Q: What surface does this nanobody cover on its target, an HTH arsR-type domain-containing protein from Candidatus Solincola?

Target: MIGNPCGVNEGTDTECPGDRLLHLPDIDEQALAAAADTHKALSDETRLKILAYLQGGELCVCEIVEALGKPQSTVSHHLFLLQNAGLIRSRKQGRWIMYSINDEVFDQRSVFLGGAVS

Starting nanobody: EVKLVESGGGLVQPGGSLRLSCAASGSEDGLAIMGWYRQTPGKQRDLVADIDTNGNADYGDSVKGRFTISRDNTKNTVYLQMNSLKPEDTAVYYCYGLDWSSNEYWGQGTQVTVSS

Computed backbone of the complex, before any changes:
Amino acid sequence: MIGNPCGVNEGTDTECPGDRLLHLPDIDEQALAAAADTHKALSDETRLKILAYLQGGELCVCEIVEALGKPQSTVSHHLFLLQNAGLIRSRKQGRWIMYSINDEVFDQRSVFLGGAVS
Amino acid sequence: EVKLVESGGGLVQPGGSLRLSCAASGSEDGLAIMGWYRQTPGKQRDLVADIDTNGNADYGDSVKGRFTISRDNTKNTVYLQMNSLKPEDTAVYYCYGLDWSSNEYWGQGTQVTVSS
């Protein structure tokens, strides 16, 4: 679409000055989708608390439940969502799962737009 | 109510291949870890392989390089490709799972027999 997309109200002084597209960046759609998923996972107060607790090291689900004071099934669902978004890692230790921060995601570029804009 | 259902076991000649499958049902968020253990009579169950939702896998020493574990998170299914099978691989293979709360689940087991 070429031309003036903003339209003109009545009167000569209200024309949109943008009469051509700006030089738009290239978008990596896969990286953009990943960034959106990350922000959706971060937009929950309980999940932010979990991430804050994990900054001090690995925790198992029972320690996270104790710290939050929430039902285990609720905490387990939050851990699933955080892992699915790549914000935490799980490591098997015997019969237990230990959860930790995924350091790679906390690169500032990855969290904001994750390199989706070039 | 999580259930693990194995398939793909059987009799195979040395040097042959088999592919095991295990489908999980009854889990709303799927399983954090899925994998396989095996057991011969009179011995403890030994880890064959396990894999997390991101594809990170661990293998028992005796199967490294011959077995490959993979999973399909959309089907809640784990697979074990077993190549270059040896008589020592003869065992009951159990599907294994851990949920996000570290509850353990086991399949009924499937027999794999490697003999001429």

A: It covers a helical face and the neighbouring strands. All structures and binding effects here are computed, not measured. Numbering is sequential along each chain, with no antibody scheme. Each round makes substitutions in the template, the best binder so far.

Q: In the binder's CDR3, S101 hydrogen-bonds to target S76 and meets Q72, which N103 grazes. Is S101D+N103M harmful or helpful?

A: Very harmful, by prediction. No reliable binding mode emerges, and either substitution could be responsible.

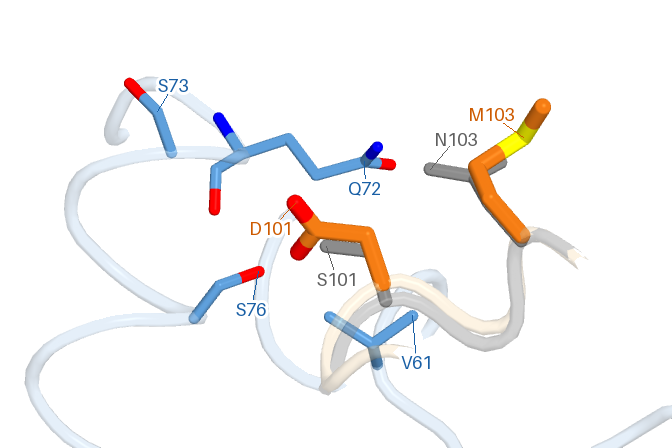
S101D+N103M overlaid on the earlier pose near target Q72 and S76, with old side chains gray, new ones orange and target residues blue. In every panel, a dashed line is a polar contact in that particular model; the discussion ignores those that don't recur across predictions.

Q: In CDR2, T53 hydrogen-bonds to target Q83, and N54 brushes it. Could T53I+N54I cost some grip?

A: Yes, the predicted grip loosens sharply, leaving the placement uncertain. Removing both polar groups together may suit this spot poorly.

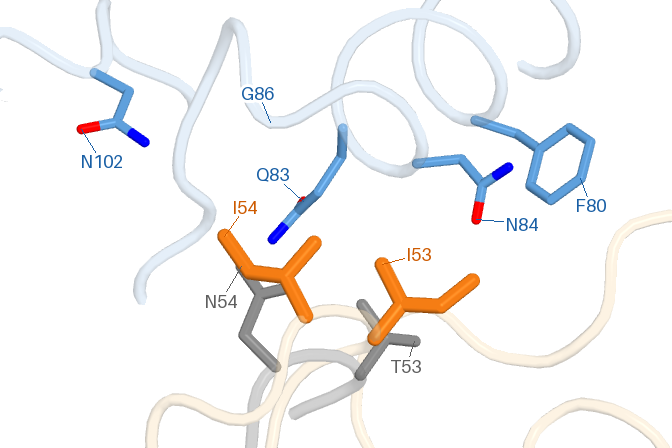
T53I+N54I near target Q83 and N84.

Q: Back at the serine beside target Q72 and S76, does S101K retain less affinity than the template?

A: Far less, as modelled, with no dependable pose. A long, charged lysine probably fits badly here.

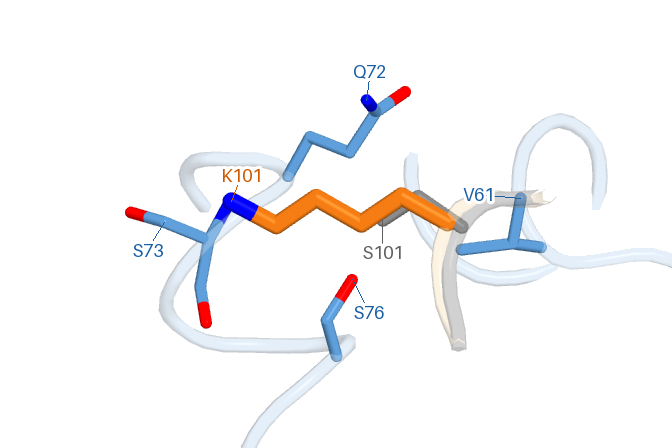
S101K overlaid on the earlier pose near target Q72 and S76.

Q: In CDR1, D29 hydrogen-bonds to target H77 and rests against F80, while I33 skims K92 and I97. What is predicted for D29G+I33V?

A: Complex formation is strongly disfavoured, and the docking is unsettled. Glycine cannot make the side-chain bond, though valine may share the blame.

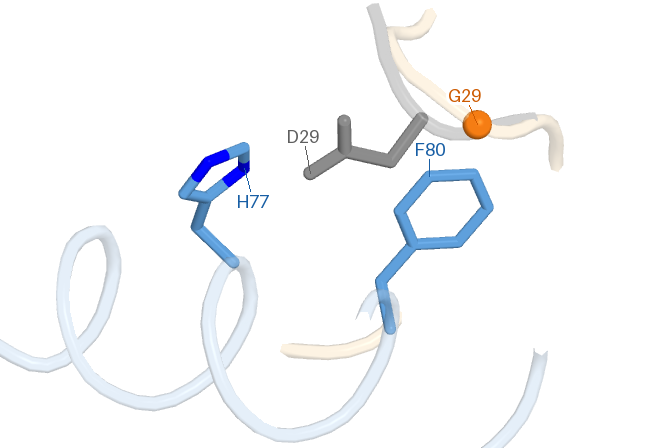
D29G near target H77 and F80.

Q: D29I+D52Q replaces that H77 partner and a CDR2 aspartate just reaching target S90. Gain or loss?

A: A predicted loss, without a trustworthy pose. Isoleucine also lacks a hydrogen-bonding group, but its effect is not isolated.

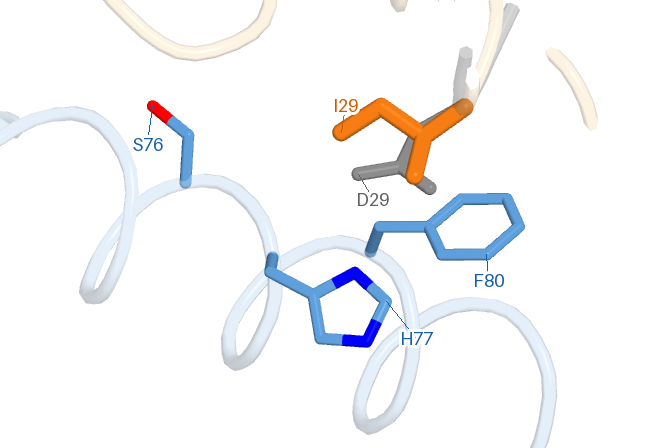
D29I near target H77 and F80.

Q: CDR2's D50 forms a salt bridge with target K92. If built, would D50Y beat the template?

A: Probably not; it is predicted to fall short, with no clear placement. The lysine presumably prefers a compact, negative partner to a bulky, neutral ring.

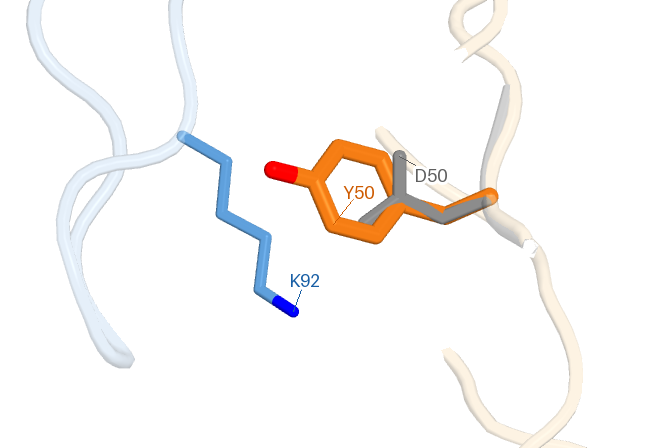
D50Y overlaid on the earlier pose near target K92.

Q: CDR3's L98 lies against target R95 and I97, and S101 still bonds to S76. Is L98I+S101D harmful or helpful?

A: Severely harmful in the model, which cannot settle on a complex. Both variants with D101 fare badly, suggesting charge is unwelcome there, though neither tests it alone.

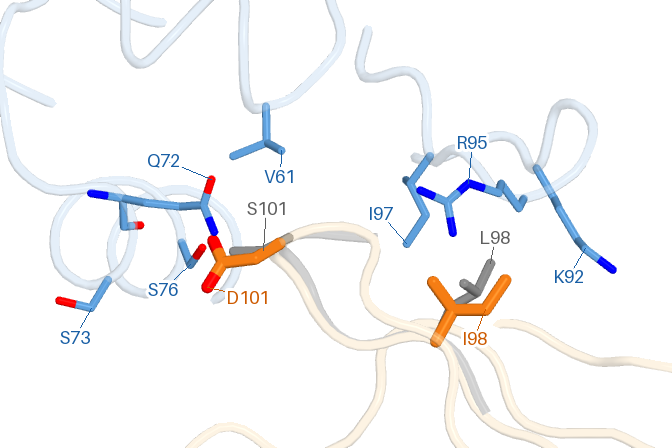
L98I+S101D overlaid on the earlier pose near target S76, R95 and I97.

Q: D29 contacts target H77 and F80, and CDR3's Y96 leans on target K92. Could D29Y+Y96F weaken the hold?

A: Yes, it is expected to loosen. Both new rings keep the old contacts, including the H77 bond, while binder L98 loses target R95. These contacts offer no clear cause.

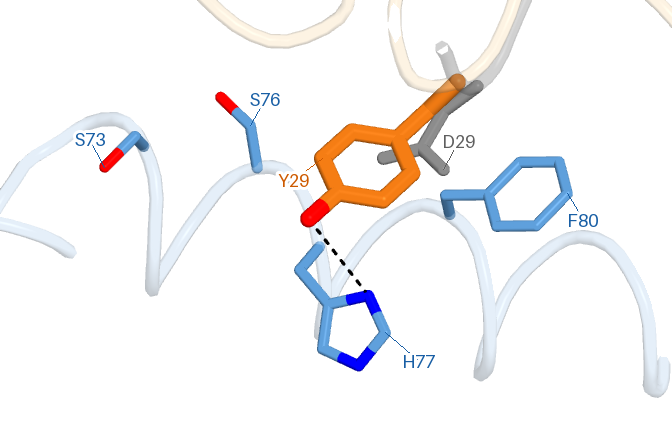
D29Y near target H77 and F80.

Q: D29S+L98M alters the residues facing target H77 and F80, and R95 and I97. Does it retain less affinity?

A: Much less, by prediction, and its position is unresolved. Serine may be too short, or methionine too flexible.

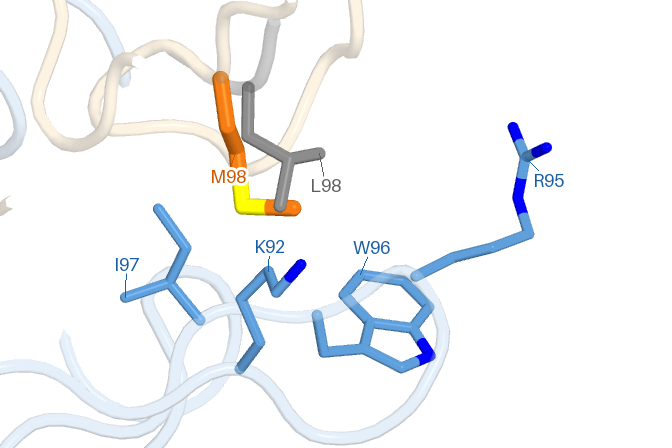
L98M near target R95 and I97.

Q: Next to S101 and its S76 bond, CDR3's S102 touches target W96 and bonds to I97's backbone. What is the forecast for S101Q+S102Y?

A: Complex formation is heavily disfavoured, with no convincing arrangement. Two larger side chains may crowd the loop away from the target.

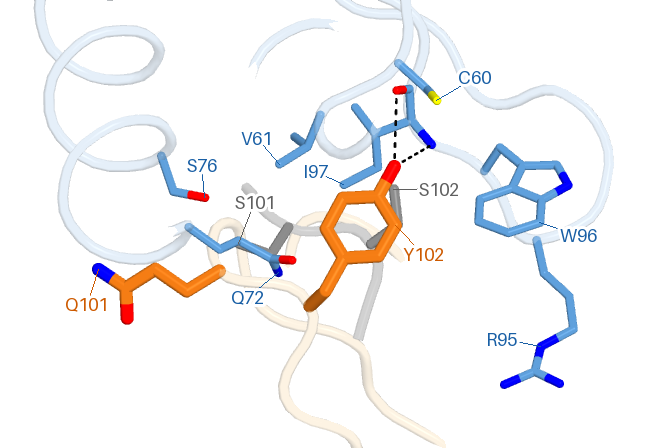
S101Q+S102Y near target Q72, S76 and W96.

Q: D29E+E104M lengthens the H77 partner and replaces a CDR3 glutamate lying against target R95. Gain or loss?

A: Seemingly a large loss, and the modelled pose is unreliable. Extra length at 29 or lost charge near the arginine could explain it.

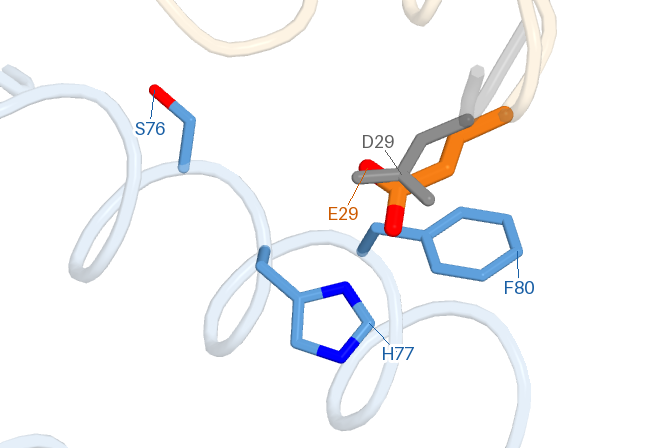
D29E near target H77 and F80.

Q: Would D29N alone, at that same contact with H77 and F80, beat the template?

A: Probably not; predicted binding drops. Asparagine keeps the H77 bond and F80 contact but nestles less against H77, while binder W100 gains target L79. With shape nearly unchanged, aspartate's charge probably matters.

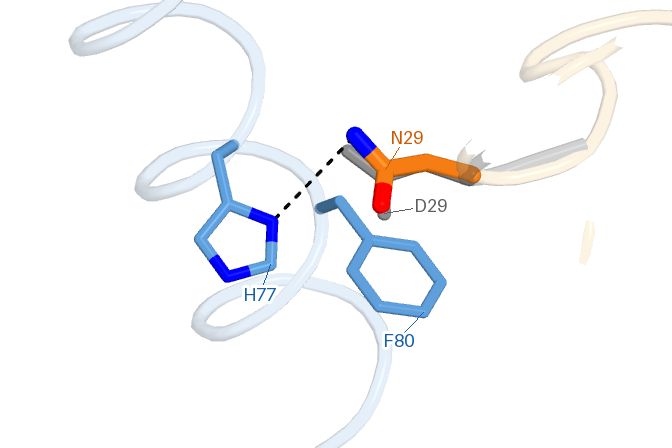
D29N near target H77 and F80.

Q: CDR3's W100 covers target S76, F80, Q83 and Y99, beside S101 at Q72 and S76. Is W100Y+S101I harmful or helpful?

A: Helpful, by prediction, so it becomes the template. Y100 keeps a backbone bond to target Y99 and trades packing there for L79. I101 gives up the S76 bond but reaches target V61. Elsewhere, binder I33 settles against K92, and L98 loses R95. A better hydrophobic fit seems likely, though neither substitution earns sole credit.

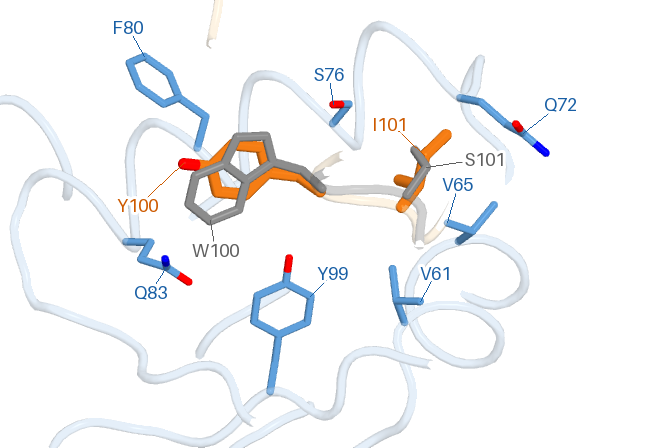
W100Y+S101I near target V61, S76 and F80.

Q: CDR3's D99 grazes target I97, and I101 meets V61, Q72 and S76. Could D99K+I101V cost some grip?

A: Yes, the computed grip slackens. K99 remains peripheral, and V101 swaps Q72 for V75. Binder I33 and D52 gain target R91 and S90's backbone, respectively, but S102 loses its bond to I97. That loss, or added positive charge near a basic surface, may be responsible.

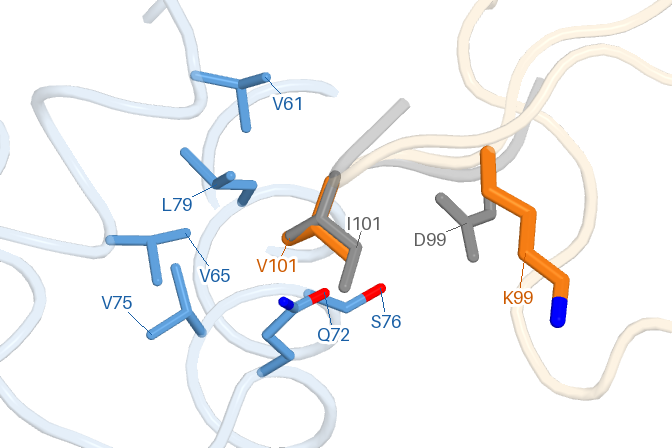
D99K+I101V near target V61, Q72 and V75.

Q: T53 still bonds to target Q83, and Y96 leans on K92. Does T53I+Y96E retain less affinity?

A: No, it is predicted to hold more and becomes the template. I53 lies against target Q83 and N84, and E96 makes a salt bridge with K92, although binder E104 leaves R95. The charge pairing plausibly helps, but is not tested alone. Evidently I53, unfavourable earlier alongside I54, is acceptable in this setting.

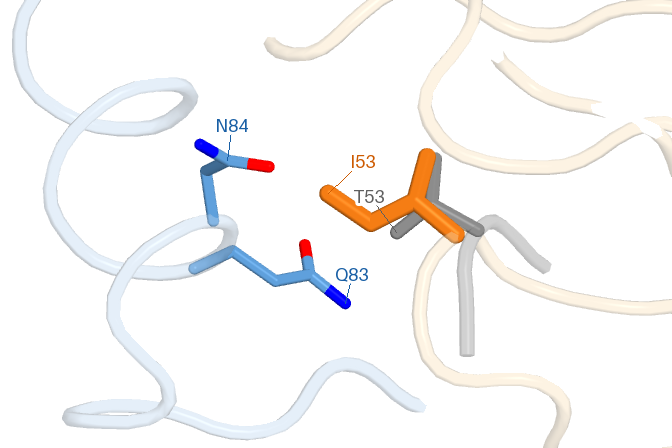
T53I near target Q83 and N84.

Q: I33 now rests on target K92 and I97. What is predicted for I33W?

A: Complex formation is favoured, and W33 is carried forward. It keeps both contacts, spreads over target S90 and R91, and hydrogen-bonds to S90. Binder D52 and N54 gain bonds to S90 and Q83, respectively. The broad ring probably fills space along the strand and steadies its neighbours.

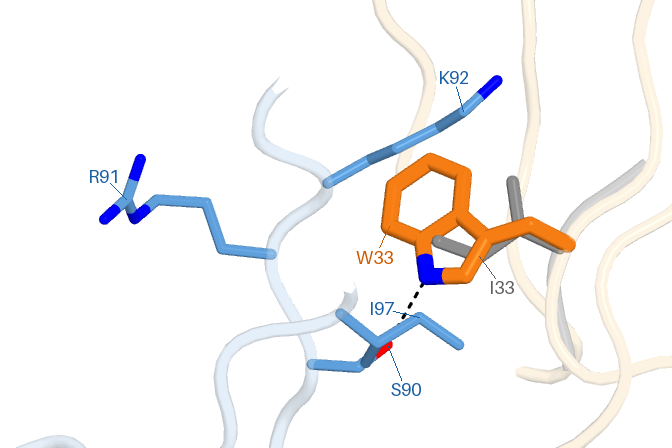
I33W near target S90, R91, K92 and I97.

Q: L98 now touches target K92, R95 and I97. Is L98I a gain or a loss?

A: Seemingly neither; predicted binding is about even, so leucine stays. Isoleucine keeps all three contacts, while binder E104 regains R95 and D52 loses its S90 bond. Similar hydrophobic bulk apparently serves equally well.

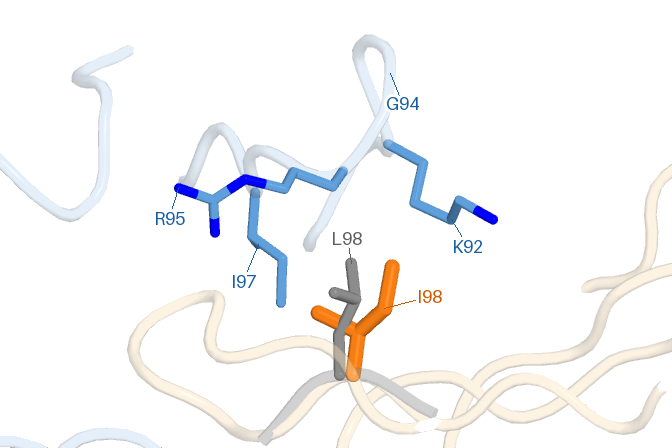
L98I near target K92, R95 and I97.

Q: Would L98G, at those same three contacts, beat the template?

A: Probably not; it is predicted to fall far short. Glycine makes no lasting contact. Binder I53 gains target F80, but framework Y37 loses its bond to K92, and D52 its bond to S90. Leucine's bulk likely supports this whole patch.

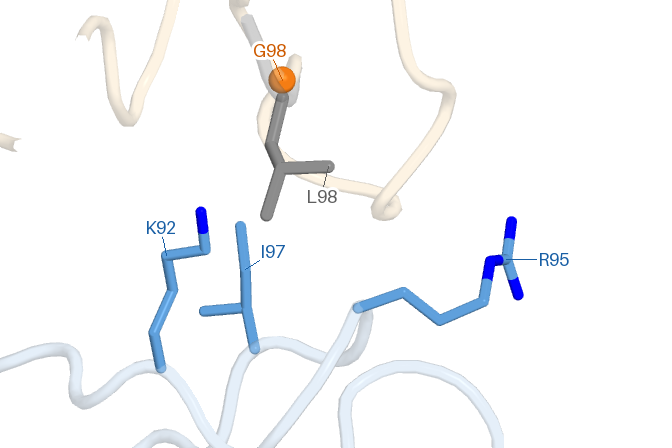
L98G near target K92, R95 and I97.

Q: Which design is best overall?

A: The one carrying I33W+T53I+Y96E+W100Y+S101I, with a confidently modelled interface and far better predicted binding than the start.

Final sequence: EVKLVESGGGLVQPGGSLRLSCAASGSEDGLAWMGWYRQTPGKQRDLVADIDINGNADYGDSVKGRFTISRDNTKNTVYLQMNSLKPEDTAVYYCEGLDYISNEYWGQGTQVTVSS

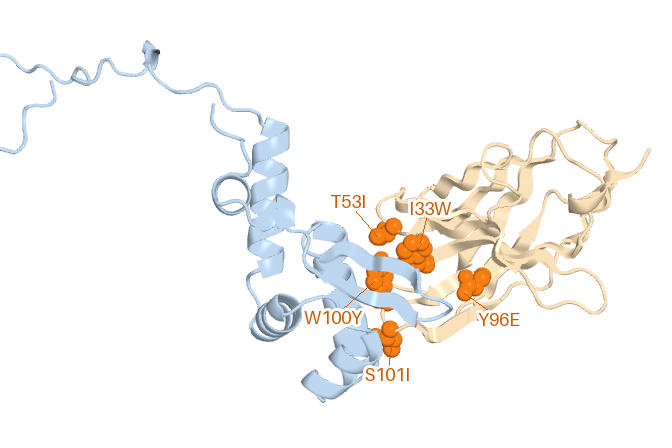
The final complex, with the target pale blue, the binder pale orange and side chains differing from the start as orange spheres.

Q: What does this target want from a binder?

A: Along the strands, the predictions favour surrounding target K92 with acidic D50 and E96 and hydrogen-bonding Y37. They also favour a broad aromatic at binder position 33, leucine or isoleucine at 98, and keeping the small S102 against the target backbone.

On the helical face, they favour aspartate at 29 for target H77, tyrosine at 100 against L79 and F80 together with isoleucine at 101 against V61, and I53 with polar N54 beside Q83.

They argue against neutralising D29, putting tyrosine at 50, stripping the side chain from 98, or placing charge at 101. Preferences drawn only from paired substitutions remain the least certain.